# Reading an antibody interface with a DUF6514 family protein

The starting design is an antibody Fv of 223 residues, modelled against a DUF6514 family protein from Fournierella sp., or possibly one domain of it.

Target: MTAAVNEAPKAKHTFQYLPLAQVTRARGSKKFYPTYGLQVIADGFELFRLNDVTMDMVMMVRMANMCNEGNLEPCHLYEVIDNFFGGE

Starting design: VH: QVQLVQSGAEVKKPGSSVKVSCKASGYTLTRNYMHWVRQAPGQGLEWMGWINLNDGDTQYNEKFKGRVTITADKSTSTAYMELSSLRSEDTAVYYCAREFNGLRYWGQGTTVTVSS VL: DIQMTQSPSSLSASVGDRVTITCKASQNIGFNLAWYQQKPGKAPKSLISSGSLLHSGVPSRFSGSGSGTDFTLTISSLQPEDFATYFCQQNDDVTVTFGQGTKVEIK

Predicted structure:
Amino acid sequence: MTAAVNEAPKAKHTFQYLPLAQVTRARGSKKFYPTYGLQVIADGFELFRLNDVTMDMVMMVRMANMCNEGNLEPCHLYEVIDNFFGGE
Amino acid sequence: QVQLVQSGAEVKKPGSSVKVSCKASGYTLTRNYMHWVRQAPGQGLEWMGWINLNDGDTQYNEKFKGRVTITADKSTSTAYMELSSLRSEDTAVYYCAREFNGLRYWGQGTTVTVSS
Amino acid sequence: DIQMTQSPSSLSASVGDRVTITCKASQNIGFNLAWYQQKPGKAPKSLISSGSLLHSGVPSRFSGSGSGTDFTLTISSLQPEDFATYFCQQNDDVTVTFGQGTKVEIK
């Protein structure tokens, strides 16, 4: 039997990153365009959504797959987005 | 990394115009909304309008309609805000901010002082 | 326009205190709410988007919660660098509106 004092609570949530195909508009414009957002789910419950992340479906799916495979913690999401879509 | 660098402080007389620039650097942005937000001394944040950098569409806060013009030059990655018919109440710090699910990137601010 | 009402307008707190700031939208805005921190003489700094998503480099003592109309910013253990003014902002409409701000002052 171990006495694991001060061990952080088990913080391993299951996170899911789901691409959202969207048709959105330029803030009240009558023009609509296809785009991709991202739905983030923690332990089966929706945590938040990002809208209009990219128009590049292939790259969105690749990023979401990487996030899911690594069980990415949402606090790192912006770093990952910047690496995929921000460019250098 | 994305940076927004604004033009320097301005002192203007009532009735004149001011044009503030905001240059984006760090990487090429494919499409974005650039916003202008001002803050009078001791006051909160006041949204002035946005421009869609991709197609040039604009939207303005009704309070400033007729006095504010927002433009952009894609070749230089620079947005502009021009405010005309200046009054002393227009004394404020003027910020540009780039949208990505909220106003994610902010310029350093440009102080505009309107006095006789 | 969507009205954003922050509470309180100001508060006094000590280092180590738990601070809670609320923001109420006049209509359902989903998750489309952001929080900003501003120190005197500085541009606003993005803290949280989409109601609860922390920006890079924001300390984990900051958290956001809520959806729909009622949103909360929490600082779990206030630090000296957290004395600032905080703004919420709706990102659901063609126009943008900010809350009036909450000044967090040292007690």

Every structure and outcome here is a computed prediction, untested by experiment. H: and L: mark the binder's heavy and light chains, and target residues carry no prefix. Numbering runs sequentially along each chain and follows no antibody scheme.

The Fv starts out spanning a helix, a strand and nearby loops. H:F100, H:R104, L:L53 and L:H55 gather around Y78 on the helix, while L:F31 lies along the strand from E46 to R49. The loop residue R27 meets H:Y33, H:W50, H:E99 and CDR-L3, and H:R31 pairs with D52.

Each candidate is made from the best design so far, called the template, and compared with it.

## 1. L:L53M

L:L53, in CDR-L2, packs against F48, L50, L77 and Y78. Is the methionine variant predicted to bind more tightly than the template?

Result: No, predicted binding is weaker, and the template stays. The candidate has no reliable pose. Methionine is also hydrophobic, but its longer, unbranched chain probably fits less well between strand and helix.

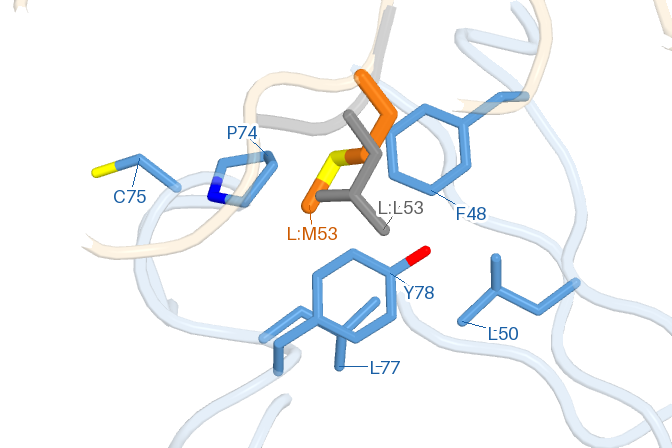
L:L53M beside F48, L50, L77 and Y78, with the old side chain gray, the new one orange and target residues blue. Only one of the repeated predictions is pictured each time, with dashes for its possible hydrogen bonds; the text goes by what most predictions agree on, which may be fewer bonds.

## 2. H:N101L and L:F31S

H:N101, in CDR-H3, rests on L50 and hydrogen-bonds to the N51 backbone. L:F31, in CDR-L1, covers E46 through R49. Does this candidate hold the target more tightly?

Result: Seemingly not; its modelled grip loosens, and it is set aside. Its position on the target is uncertain. Leucine cannot make the side-chain hydrogen bond and serine offers little packing surface, so either edit could be responsible.

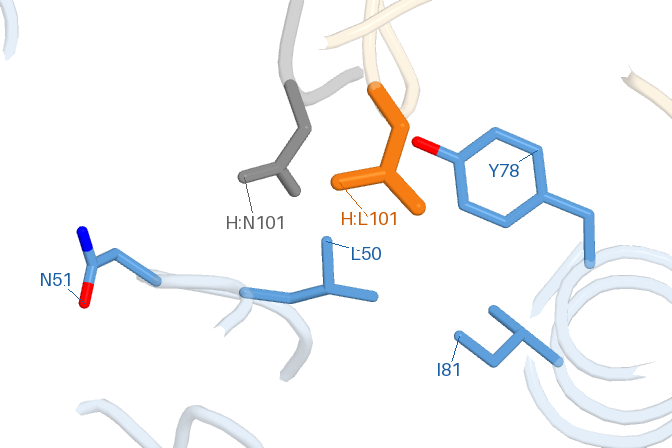
H:N101L with L50, N51, Y78 and I81.

## 3. L:V94E

L:V94, in CDR-L3, lies against R27 and G28. How should the glutamate variant rank against the template?

Result: Above it in predicted binding, so L:V94E is carried forward. The glutamate only brushes R27 and G28, and direct contacts do not explain the gain. A negative charge may simply suit a stretch that carries R25 and R27.

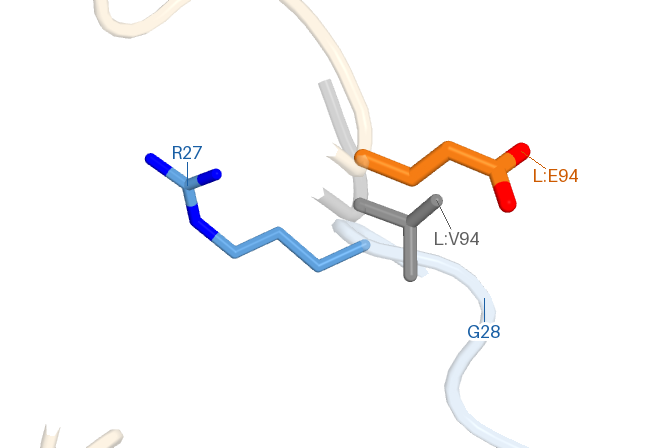
L:V94E next to R27 and G28.

## 4. H:R104I and L:F31S

H:R104, in CDR-H3, packs on Y78 and forms a salt bridge with D82. L:F31 lies over E46, L47 and F48. Is binding predicted to tighten with these edits?

Result: No, it is predicted to be far weaker, and neither edit is kept. No dependable pose emerges. Isoleucine cannot pair with D82 and serine lacks the ring that covers the strand, but their costs cannot be separated.

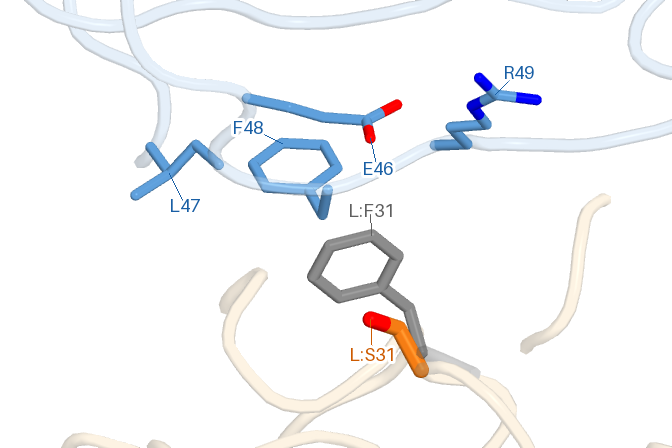
L:F31S with E46, L47, F48 and R49, the variant laid onto the earlier design's pose.

## 5. H:R31H and L:N32D

H:R31, in CDR-H1, makes a salt bridge with D52, while L:N32, in CDR-L1, lightly touches N51. Does the pair of edits give a firmer hold?

Result: Seemingly not; the modelled hold is much looser, and the template stands. The binder cannot be placed with confidence. Histidine is mostly neutral and aspartate is negative, so together they may make the binder less attractive to the region around D52.

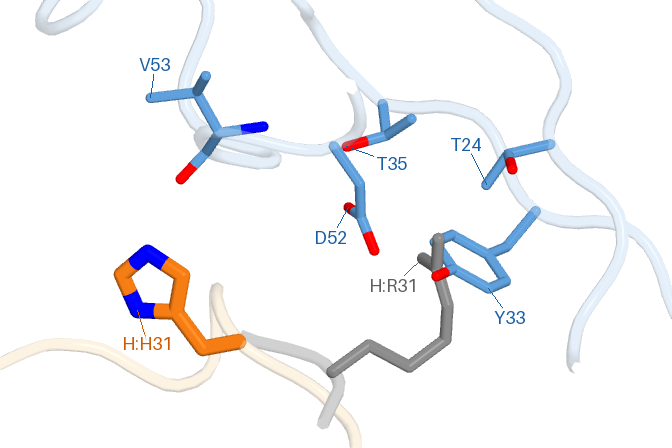
H:R31H among Y33, T35, D52 and V53.

## 6. H:D57E and H:N101E

H:D57, in CDR-H2, grazes G28 and S29. H:N101 contacts L50 and the N51 backbone. Where should a candidate with glutamate at both positions rank?

Result: Far below the template in predicted binding, so it is dropped. Its pose is unresolved. H:N101E is the likelier culprit, because it brings a charge beside hydrophobic L50 and removes a hydrogen-bond donor, though it is not tested alone.

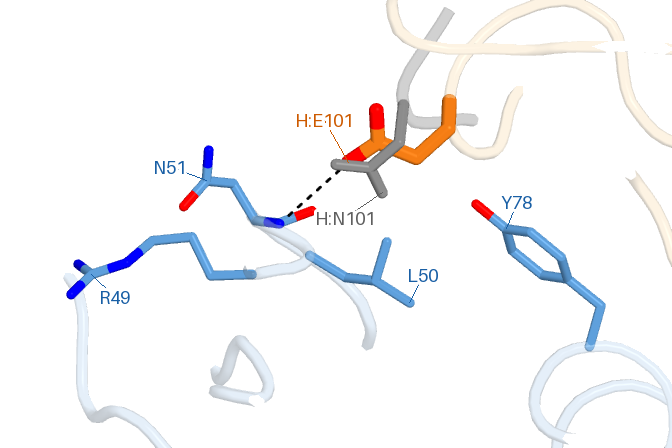
H:N101E near R49, L50, N51 and Y78.

## 7. H:R31H, L:H55Q and L:V96F

H:R31 pairs with D52, L:H55 in CDR-L2 packs on Y78, and L:V96 in CDR-L3 just reaches R27. Is this candidate expected to bind more tightly?

Result: Yes, predicted binding is tighter, and all three edits enter the template. H:H31 packs against Y33 and M55, L:Q55 keeps the Y78 contact, and L:F96 settles against R27. Hydrogen bonds are lost from H:Y33 to the A26 backbone and from L:N91 and L:D93 to R27.

An aromatic ring is a good partner for arginine and may offset those losses, but no single edit can take the credit. The arginine at H:31 is evidently replaceable in this setting, which turns suspicion in candidate 5 toward L:N32D.

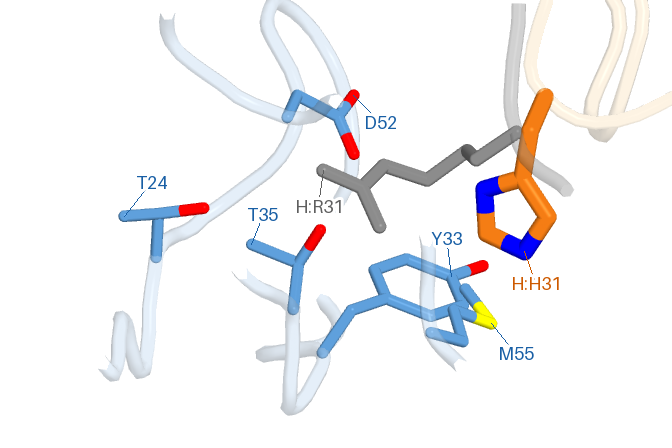
H:R31H with Y33, T35, D52 and M55.

## 8. H:D57N, L:N32D and L:S52A

All three original residues make faint contacts: H:D57 with G28 and S29, L:N32 with N51, and L:S52, in CDR-L2, with L47 and F48. Does the candidate grip more tightly?

Result: Seemingly not; its predicted grip weakens, and the template is unchanged. H:N57 hydrogen-bonds to the backbone of R27 and G28, and L:F31 adds packing on R49. L:D32 still skims N51, and L:A52 skims only F48. The added contacts do not explain the decline; the new charge or the lost hydroxyl might.

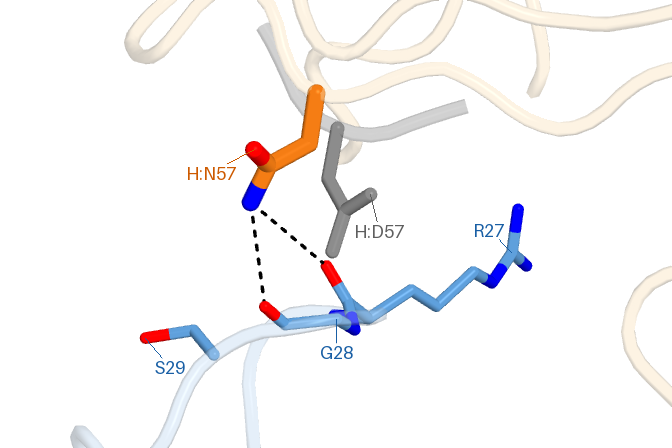
H:D57N beside R27, G28 and S29.

## 9. L:F31W

L:F31 packs along E46, L47 and F48. How should a variant with the larger tryptophan ring rank?

Result: Below the template in computed binding, so phenylalanine stays. L:W31 leaves those strand contacts and only grazes N51, while L:S50 loses its packing on F48. The bigger ring probably cannot lie where phenylalanine does.

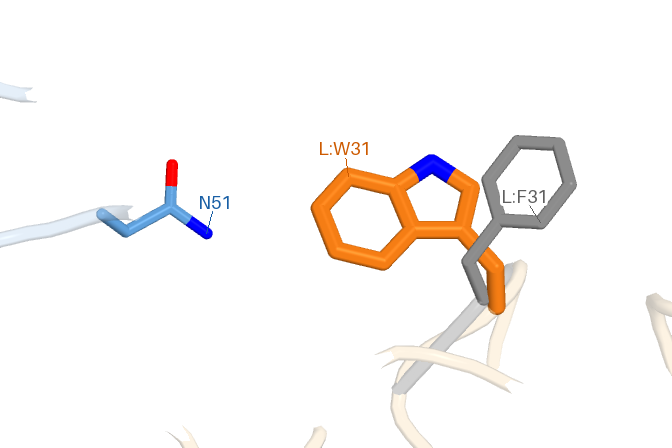
L:F31W near N51, with the old binder laid onto the new pose.

## 10. H:D57N

H:D57 sits at the fringe of G28 and S29. Is asparagine, on its own, predicted to tighten binding?

Result: No, predicted binding is essentially unchanged, and the edit is not adopted. H:N57 lightly touches R27, G28 and S29, without the hydrogen bonds seen in candidate 8. That candidate's decline therefore probably comes from its light-chain edits.

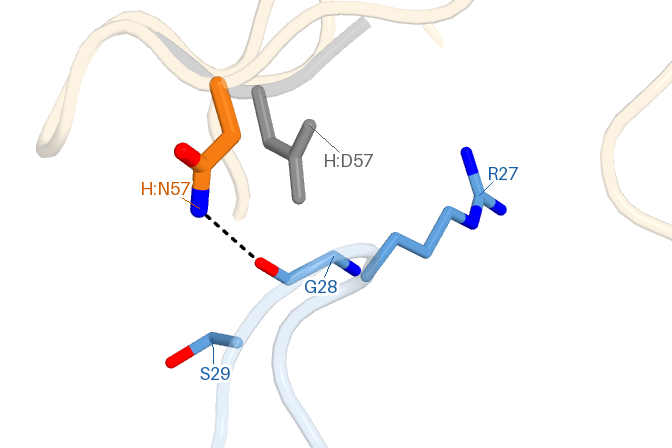
H:D57N alongside R27, G28 and S29.

## 11. H:R104M, L:S56I and L:E94Y

H:R104 engages Y78 and D82. L:S56, in CDR-L2, brushes Y78, E79 and D82, and L:E94 now packs on R27. Does this candidate hold on more firmly?

Result: Seemingly not; its modelled hold is far weaker, and it is discarded. No trustworthy pose is found. Two charges are removed, and a hydrophobic side chain arrives beside acidic E79 and D82. As in candidate 4, losing the D82 salt bridge is a plausible but unisolated cause.

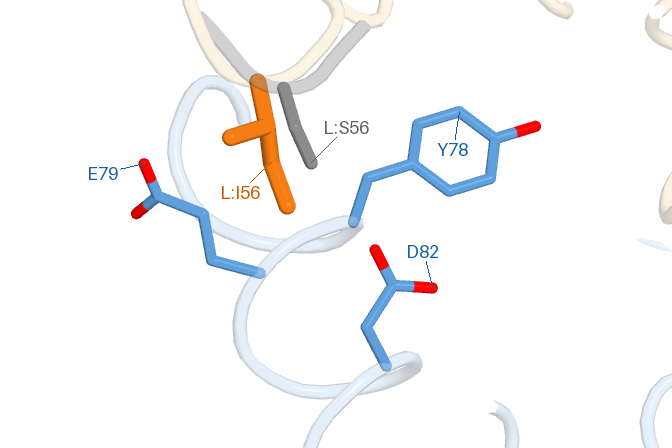
L:S56I with Y78, E79 and D82, the variant laid onto the earlier design's pose.

## 12. L:N32D and L:S52A

L:N32 makes slight contact with N51, as L:S52 does with L47 and F48. Where should this pair of edits rank?

Result: Below the template in predicted binding, so neither is retained. L:D32 remains at the edge of N51, and L:A52 barely reaches F48. The pair thus lowers the ranking without H:D57N. Contacts change too little to say why, though aspartate may be unwelcome near acidic E46 and D52.

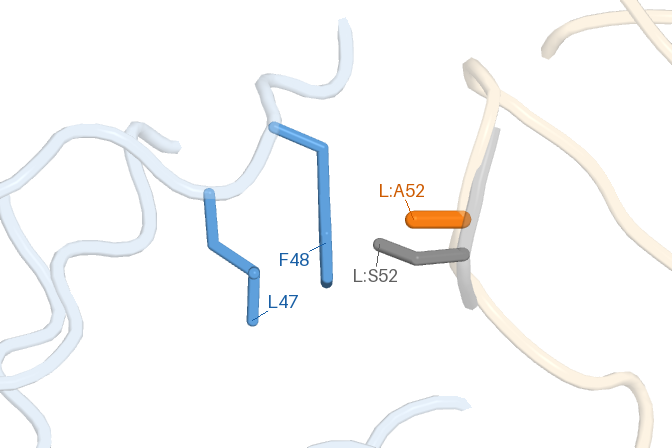
L:S52A next to L47 and F48.

## 13. H:D57T, L:S52G and L:F96M

H:D57 skims G28 and S29, L:S52 skims L47 and F48, and L:F96 packs against R27. Is tighter binding expected from this candidate?

Result: No, predicted binding is weaker, and the template remains. H:T57 grazes R27 and G28, L:G52 grazes F48, and L:M96 hardly touches R27. Elsewhere, H:L29 gains packing on F85 and L:S56 a hydrogen bond to the E79 backbone. Losing the ring against R27 may outweigh these gains, although glycine could also loosen CDR-L2.

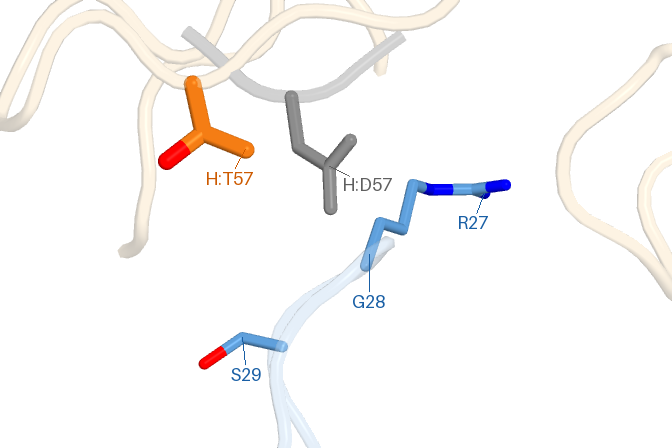
H:D57T with R27, G28 and S29.

## 14. L:D92Y

L:D92, in CDR-L3, has no lasting contact with the target. Does tyrosine here strengthen the grip?

Result: Seemingly not; the computed grip is much weaker, so aspartate stays. L:Y92 makes no steady contact either, leaving the loss unexplained by the interface. The aspartate may support the loop's shape or add useful charge near the target's arginines.

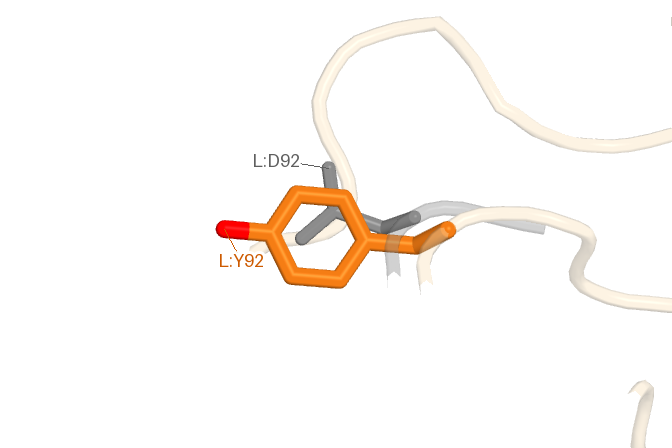
L:D92Y, with no target residue close enough to be drawn.

## 15. L:L53V

L:L53 nestles among F48, L50, L77 and Y78. How should the smaller valine rank?

Result: Far below the template in predicted binding, and leucine is kept. The candidate finds no convincing pose. Valine is probably too short to reach across this patch. Together with the methionine result, this suggests that the site selects for shape as well as hydrophobicity.

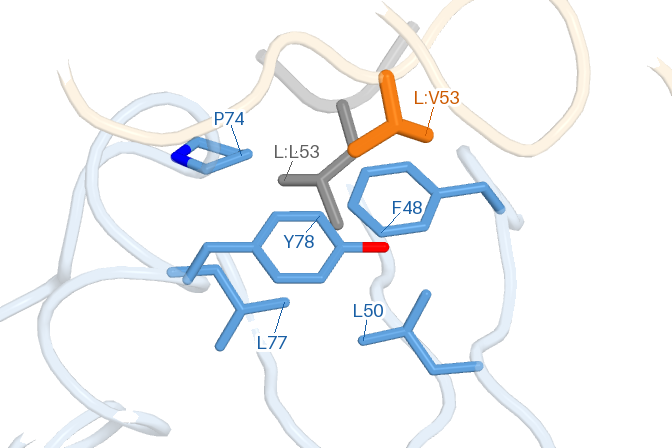
L:L53V among F48, L50, L77 and Y78.

## 16. H:W50L and H:D57N

Both positions lie in CDR-H2, where H:W50 packs on R27 and H:D57 brushes G28 and S29. Is this candidate predicted to bind more tightly?

Result: Yes, far more tightly in the prediction, and both edits are carried forward. H:L50 still packs on R27, H:N57 lightly touches R27 through S29, and L:N32 gains a hydrogen bond to N51.

Since H:D57N alone makes little difference on the same template, the gain points to H:W50L, possibly in cooperation with the asparagine. The smaller leucine may give the R27 loop room to settle.

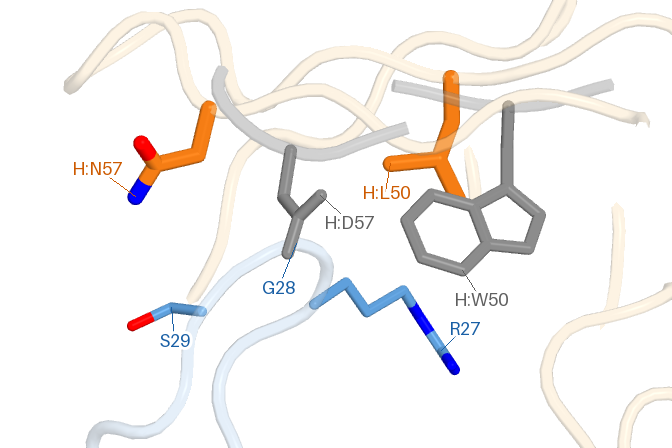
H:D57N and H:W50L beside R27, G28 and S29.

## 17. H:M34I, L:S52A and L:E94D

H:M34, in CDR-H1, has no steady target contact. In the present template, L:S52 hydrogen-bonds to the L47 backbone and L:E94 forms a salt bridge with R25. Does this candidate hold more tightly?

Result: Seemingly not; its predicted grip stays similar, and the template is retained. H:I34 remains out of contact, L:A52 packs on F48, and L:D94 preserves the salt bridge. H:Y27 gains packing on D82 and F85 and a hydrogen bond to D82, while H:H31 loses its hydrogen bond to D52.

Gains and losses may cancel. Alanine at L:52 is tolerated in this company, which again casts suspicion on L:N32D in the earlier candidates.

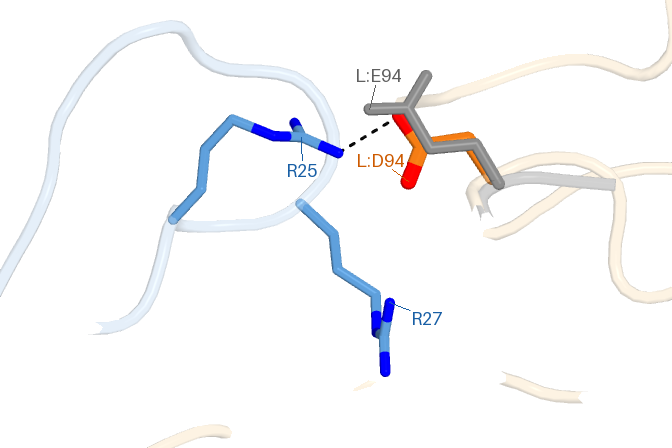
L:E94D with R25 and R27.

## 18. H:N101L and L:S50R

H:N101 rests on L50 and bonds to the N51 backbone. L:S50, in CDR-L2, rests on F48 and bonds to the R49 backbone. Where should this candidate rank?

Result: Far below the template in predicted binding, so both edits are rejected. Its placement is unreliable. Leucine gives up a hydrogen bond, and a bulky, positive arginine probably crowds the strand near R49. Either could account for the loss.

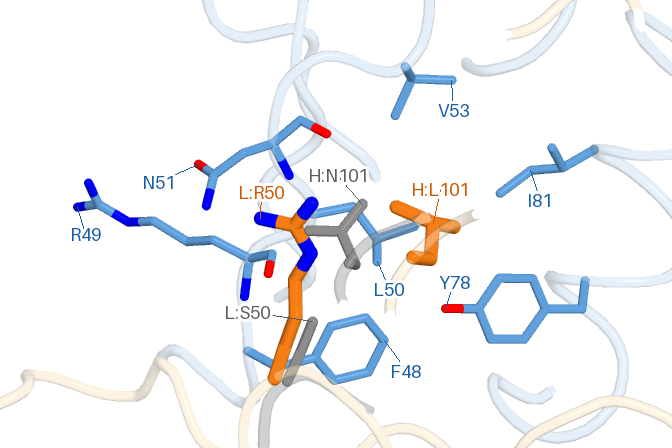
H:N101L and L:S50R with F48, R49, L50, N51 and Y78, the variant laid onto the earlier design's pose.

## The final design

Candidate 16 is the best overall. It carries H:R31H, H:W50L, H:D57N, L:H55Q, L:V94E and L:V96F, has a confidently modelled interface, and is predicted to bind far better than the starting design.

Final design: VH: QVQLVQSGAEVKKPGSSVKVSCKASGYTLTHNYMHWVRQAPGQGLEWMGLINLNDGNTQYNEKFKGRVTITADKSTSTAYMELSSLRSEDTAVYYCAREFNGLRYWGQGTTVTVSS VL: DIQMTQSPSSLSASVGDRVTITCKASQNIGFNLAWYQQKPGKAPKSLISSGSLLQSGVPSRFSGSGSGTDFTLTISSLQPEDFATYFCQQNDDETFTFGQGTKVEIK

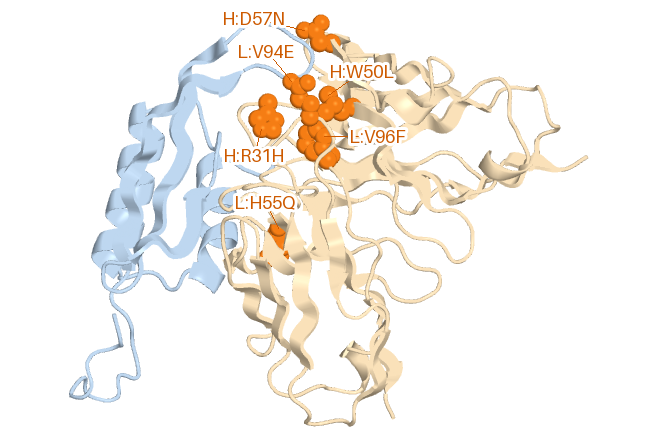
The whole final complex, with the target pale blue, the binder pale orange and the side chains that differ from the start as orange spheres.

## What this target wants from a binder

On the hydrophobic patch between strand and helix, the predictions favor a close fit: leucine at L:53 against F48, L50, L77 and Y78, and phenylalanine at L:31 along the strand. H:F100 also packs here, on V53, Y78 and I81, but is never varied.

Around that patch, they favor keeping the polar partners: H:N101 and the small L:S50 for the target's backbone, neutral L:N32 for N51, and H:R104 for D82. Every candidate that replaces one of these ranks lower, although always with other edits present.

Near R25 and R27, they favor an acidic side chain at L:94 and leucine over tryptophan at H:50. The best design also surrounds R27 with H:Y33, the charge of H:E99 and the ring of L:F96.

The predictions argue against methionine or valine at L:53, tryptophan at L:31, tyrosine at L:92 despite its lack of contact, and probably new negative charge at L:32 or H:101.